# Shaping a nanobody interface against Csm2

The target is Csm2 from Eubacteriales, a small subunit of a type III CRISPR interference complex. The site considered here is largely helical and mixes hydrophobic and charged side chains.

Target sequence: MILTNENYLKEAEKVIDNLCKDKRTGKQLYAPKITTTKLRKILSMVSEIYSDASRLREEKLDTEMKSRLQYLKLHIIYEEGREAVVKEFVEESKLTAALDEVKDSKSQLINFCHYVEALVAYRKFKGNDK

Starting nanobody: QVQLVESGGGLVRTGGSLRLSCAASGSILGLGLTKWYRQAPGLQREWIATILTDGATKYASSVEGRFTGSRENEETVYLYLNNLEPEDTAVYYCEVEIILRQRNYWGQGTQVTVSS

Modelled complex:
């Protein structure tokens, strides 16, 4: 999934709206099952990456930053295996595919971070976020 | 550091209108959520509105239909107060959550006084 500075908000809104439907039953939910508490570690890692990436002057990411992105991906995969609600969120958002498309581009990394921010923002807006 | 300043409060007559603004020292595109609260003398702070970056809004039932929130630009969010009543007299606060910083920022408040 390729994010742009023009599409990440719309994609995030669509994801959160889709998560308001129980995929097993088709039932409309009052709010998504995923909560920001379940995403806390992922959000914390993305927040730190965003802070450091925002201070980079070069468009091409160095090997240290690329290694941090691989570690983030590993953690996301780990959380998917541990919790079904996280697996559903990651699959619907295509979070790992979006992360893979960052490659070595600072601008794409910034787009990915804003996408995560937008996902959390829309999740909080729906309410019942524990 | 993000700093927030509310402005636009004042004295108005019943039925009047005001426009409050919440201005940030920097871009708020990455903020995600702006909330408005008010606190009348002797009462607890009350949530009244939430505005998302994309312009989506929610309101407390006490103000729905009379108050409208909107995002003006990357640094400024407005709250339009219409058909004001004496019960709307309060200090109005904005709160901004910066999700990627995991931080909430508050302004100092702006006084709204509605005379009968």

Numbering is sequential along each chain, with no antibody scheme. All structures and binding effects here are computed predictions, not experimental findings.

Each candidate adds mutations to the parent sequence, meaning the best binder so far. At the outset, the binder's CDR2 loop gathers around target Y122 and F125, CDR1 meets the same helix, and CDR3 reaches across to target L43, S47 and Y50.

## The CDR loops across two helices

The first candidate is L52E+E97N. Binder L52 rests against target A121, Y122 and F125, while binder E97 forms a salt bridge with target K124. Against the parent sequence, this variant loses heavily on predicted affinity. It yields no reliable pose, but placing a charge beside hydrophobic residues and removing a salt bridge are both plausible costs.

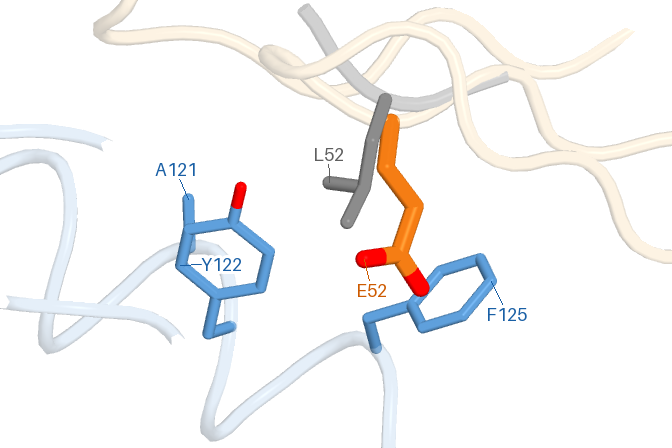
L52E overlaid on the parent pose near target A121, Y122 and F125, with the old side chain gray, the new one orange and target residues blue. Throughout, dashed lines are the polar contacts of just the one model drawn; the text follows the consensus of the predictions, so the two can differ.

In I99P+Q102G, the original isoleucine contacts target L43, E117, V120 and A121, and the glutamine grazes target L43, S44 and S47. When these mutations enter the parent sequence, predicted binding declines. Binder P99 keeps only target V120, and G102 makes no lasting contact. Binder L100 also trades target Y50 and C113 for L43, suggesting that proline and glycine together reshape the loop.

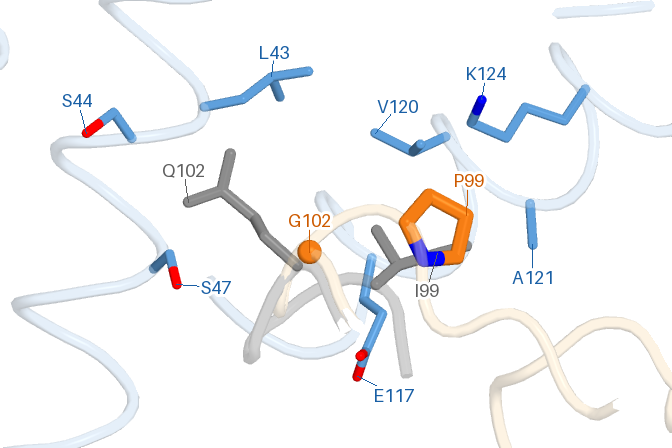
I99P+Q102G with target L43, S44, S47, E117, V120 and A121.

A56I+L100A changes an alanine lying against target F125 and a leucine that meets target Y50, C113 and E117 while its backbone hydrogen-bonds to target S47. With both mutations, the complex is expected to be far less stable. No dependable structure emerges. Alanine may leave the leucine's space unfilled, or isoleucine may crowd the target's ring.

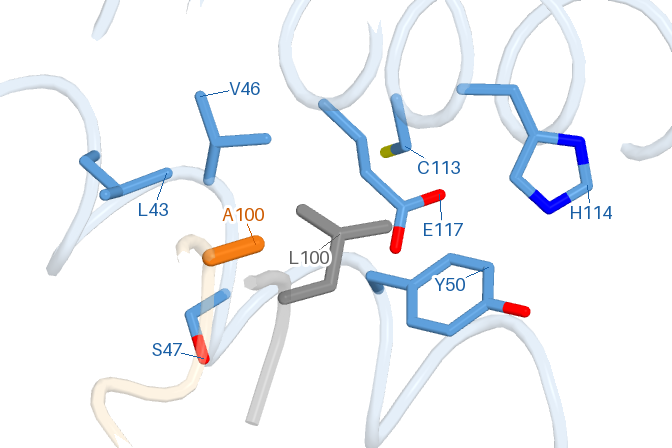
L100A overlaid on the parent pose near target S47, Y50, C113 and E117.

L33F+L52Y replaces binder L33, which touches target A121 and K124, and L52, beside target A121, Y122 and F125. According to the prediction, this candidate binds far worse than the parent sequence. Its placement is uncertain, though one or both rings may be too bulky for the space the leucines occupy.

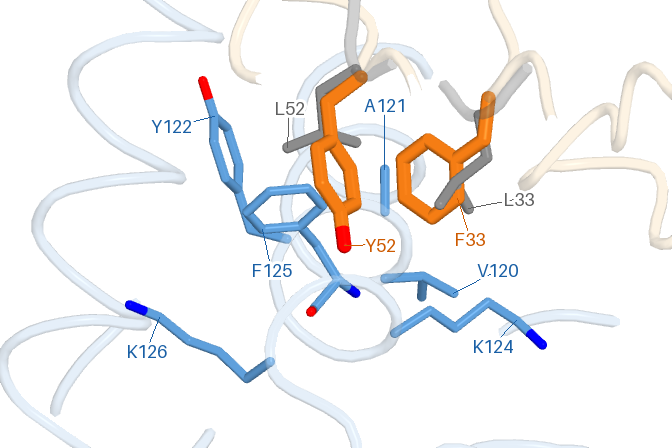
L33F+L52Y overlaid on the parent pose near target A121, Y122, K124 and F125.

## The L43 patch and the helix bearing F125

Q102L+N104S alters the glutamine that skims target L43, S44 and S47, plus an asparagine with no stable target contact. The bottom line is improved predicted binding, and this candidate becomes the parent sequence.

Binder L102 now sits firmly against those same target residues, and binder I99 gains contact with target K124. S104 remains unengaged. Hydrophobic packing by the leucine is the likelier explanation, although the two mutations are not tested separately.

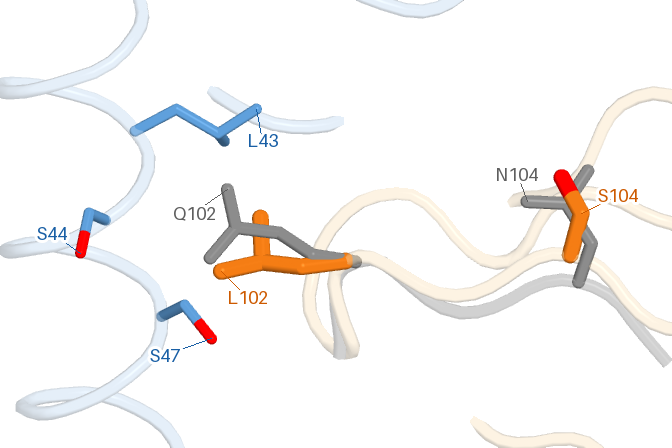
Q102L+N104S with target L43, S44 and S47.

Next comes D54I+K58G. Binder D54 touches and hydrogen-bonds to target Y122, close to the like charge of target E13. Binder K58 lies against target F125 and hydrogen-bonds to the backbone of F125 and K126. The computed verdict is strongly detrimental, with no trustworthy pose. Neither replacement can make those side-chain hydrogen bonds, which may outweigh any relief from charge repulsion.

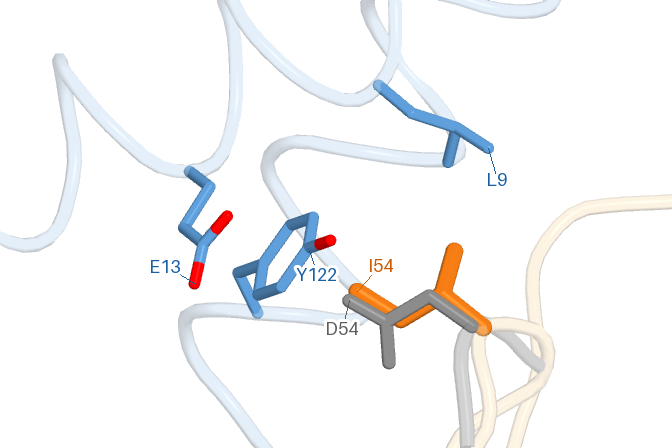
D54I overlaid on the parent pose near target L9, E13 and Y122.

L52V+L102V shortens two leucines, one on target A121, Y122 and F125, the other on target L43, S44 and S47. The variant loses to the parent sequence on modelled affinity. Binder V52 gives up target A121, V102 has no persistent contact, and D54 leaves target Y122.

New contacts appear elsewhere: binder E74 hydrogen-bonds to target Y8, the I99 backbone bonds to target E117, and L100 meets target V46. These apparently fail to compensate for valine's shorter reach.

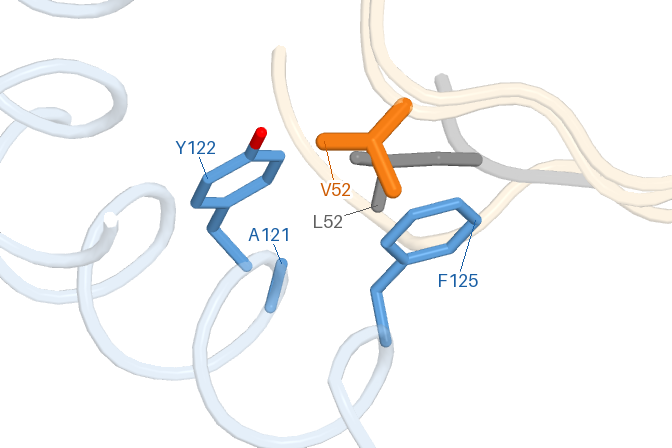
L52V with target A121, Y122 and F125.

In I99L+R101G, the parent's isoleucine contacts target L43, E117, V120 and K124, while its arginine only brushes target S47. When the pair is introduced, predicted binding falls sharply. There is no reliable pose to explain why. Position 99 may be sensitive to side-chain branching, or glycine may loosen CDR3.

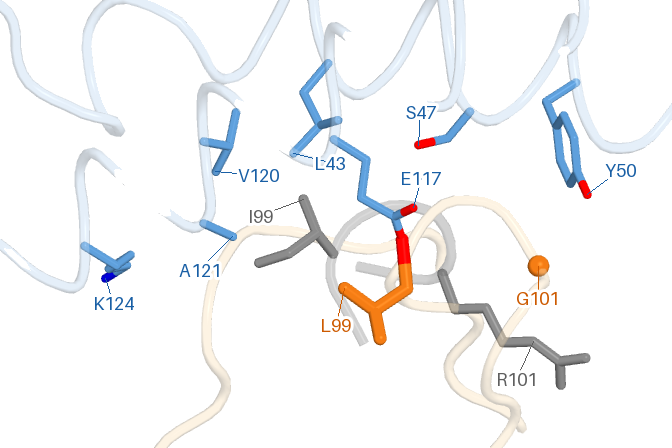
I99L+R101G with target L43, S47, E117, V120 and K124.

T57I+L102T changes a threonine at the fringe of target F125 and the leucine covering target L43, S44 and S47. If the binder acquires both, the complex is predicted to be less stable. Binder I57 remains marginal, while T102 loses its hold on the patch. Like valine, threonine branches near the backbone and probably falls short of this surface.

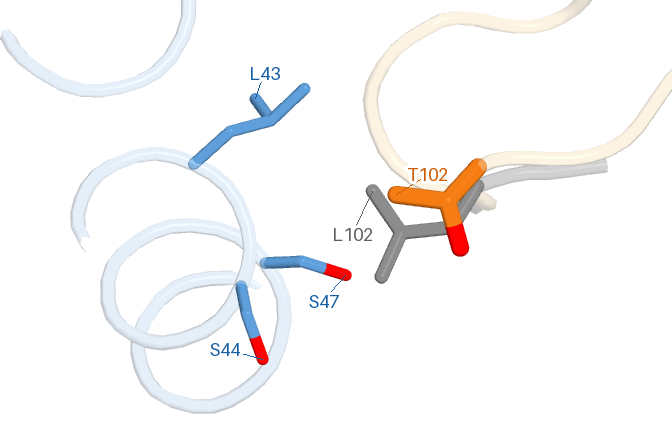
L102T with target L43, S44 and S47.

L33Y+K58N replaces the leucine now touching target A121, K124 and F125, and the lysine bonded to the target backbone at F125 and K126. The prediction has this candidate binding far worse than the parent sequence, without a well-defined pose. Tyrosine may crowd position 33, as suspected for phenylalanine, and asparagine may be too short to reach the target backbone.

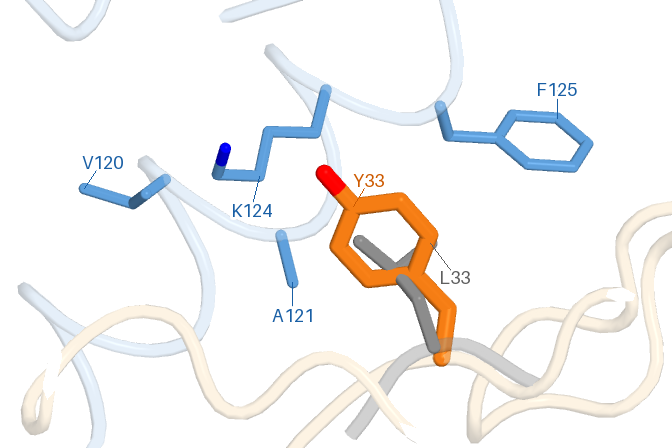
L33Y overlaid on the parent pose near target V120, A121, K124 and F125.

## The surface around E117 and its flanks

A56Y+I99Y places tyrosines where alanine meets target F125 and isoleucine meets target L43, E117, V120 and K124. The modelled effect on binding is severely detrimental. No convincing pose results, so overcrowding at either position is only a possible explanation.

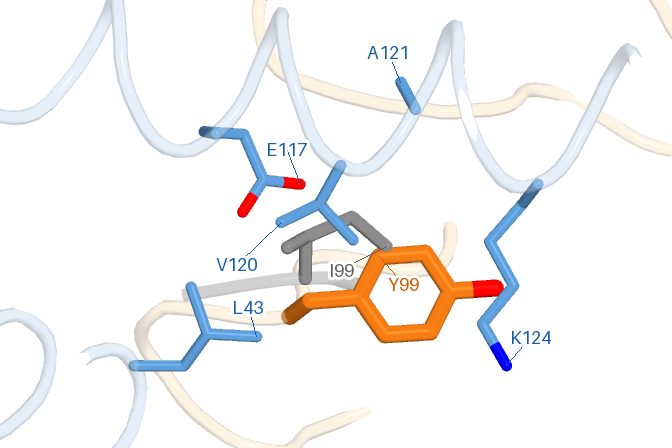
I99Y with target L43, E117, V120, A121 and K124.

L31R+I98V changes a CDR1 leucine that leans on target E117 and a CDR3 isoleucine with no sustained target contact. Against the parent sequence, the variant wins on predicted affinity, so both mutations carry forward.

Binder R31 keeps the contact with target E117 and adds a salt bridge to it, while also touching and hydrogen-bonding to target H114. V98 stays unengaged, and binder I99 loses target K124. Giving an acidic target residue a positive partner probably explains the gain, though V98 could contribute indirectly.

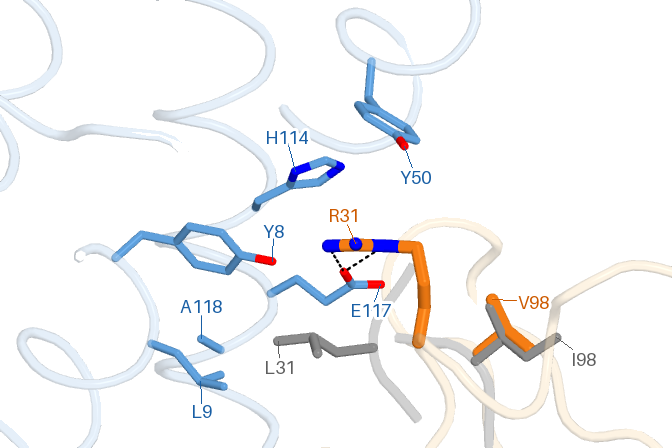
L31R+I98V with target Y50, H114, E117 and A118.

I99F+L102Y enlarges the isoleucine now on target L43, E117, V120 and A121, and the leucine on target L43, S44 and S47. When these mutations enter the parent sequence, computed binding declines steeply. Binder F99 retains its partners and adds target K124, while Y102 loses target S47. The contacts alone do not explain so large a drop; the rings may strain the loop's fit.

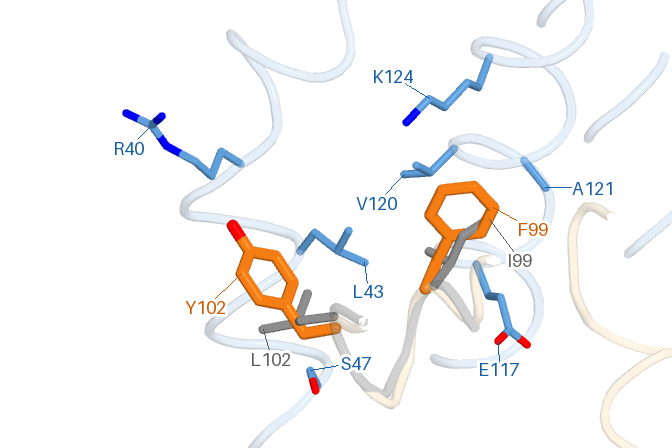
I99F+L102Y with target L43, S47, E117, V120, A121 and K124.

L52N+E97D revisits the leucine against target A121, Y122 and F125 and the glutamate paired with target K124. Assuming the binder acquires both, the complex is expected to be more stable, and this candidate becomes the parent sequence.

Binder N52 touches only target F125, while D97 preserves the packing and salt bridge with target K124. These contacts do not account for the gain. The contrast with L52E+E97N does suggest that charge placement matters, with a neutral residue suiting position 52 and an acid suiting 97.

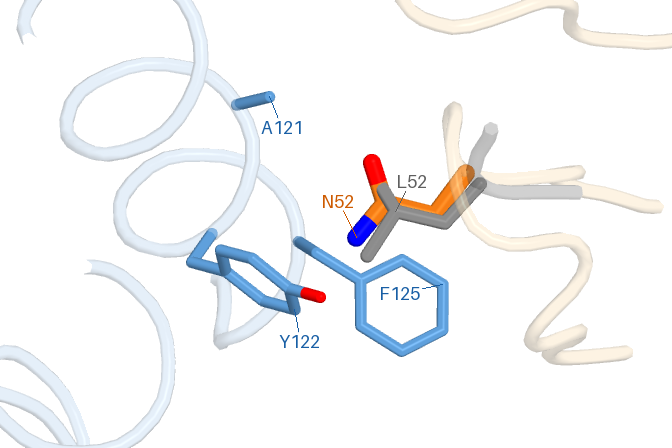
L52N with target A121, Y122 and F125.

T53S+L100W alters a threonine in light contact with target L9 and A121, and the leucine nestled against target Y50, C113 and E117. According to the prediction, this variant binds far worse than the parent sequence. Its pose is unresolved, but tryptophan may simply overfill the leucine's space.

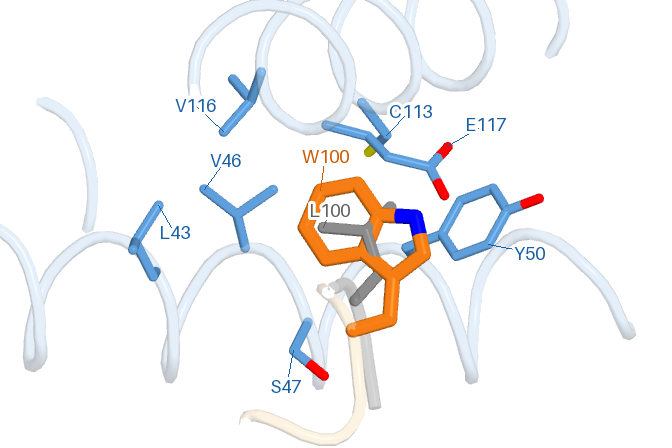
L100W overlaid on the parent pose near target V46, S47, Y50, C113 and E117.

## The whole interface

The best design carries L31R+L52N+E97D+I98V+Q102L+N104S. It is predicted to bind far better than the starting nanobody, and its interface is modelled with confidence.

Final sequence: QVQLVESGGGLVRTGGSLRLSCAASGSILGRGLTKWYRQAPGLQREWIATINTDGATKYASSVEGRFTGSRENEETVYLYLNNLEPEDTAVYYCEVDVILRLRSYWGQGTQVTVSS

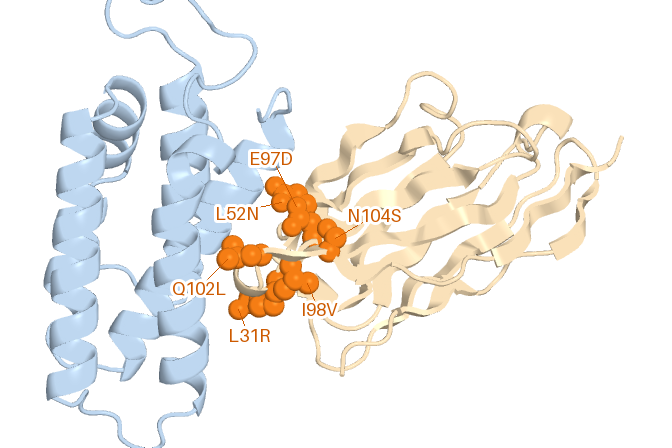
The final complex, with the target pale blue, the binder pale orange and side chains that differ from the start as orange spheres.

Because every mutation comes in a pair, preferences at single positions remain inferences. In CDR3, the predictions favor medium-sized aliphatic side chains: I99 against target E117, V120 and A121, L100 against target Y50 and C113, and L102 across target L43, S44 and S47. They favor complementary charges nearby, with binder R31 facing target H114 and E117, and an acid at 97 facing target K124.

Around target F125, the favored binder keeps L33, T50 and a small A56, with neutral asparagine at 52. It also retains hydrogen bonds from D54 to target Y122 and from K58 to the target backbone.

The predictions argue against aromatic rings at binder positions 33, 52, 56, 99, 100 and 102, shorter side chains at 58, 100 or 102, and introducing glycine or proline into CDR3. Overall, they favor closely sized hydrophobic side chains bordered by well-matched polar partners.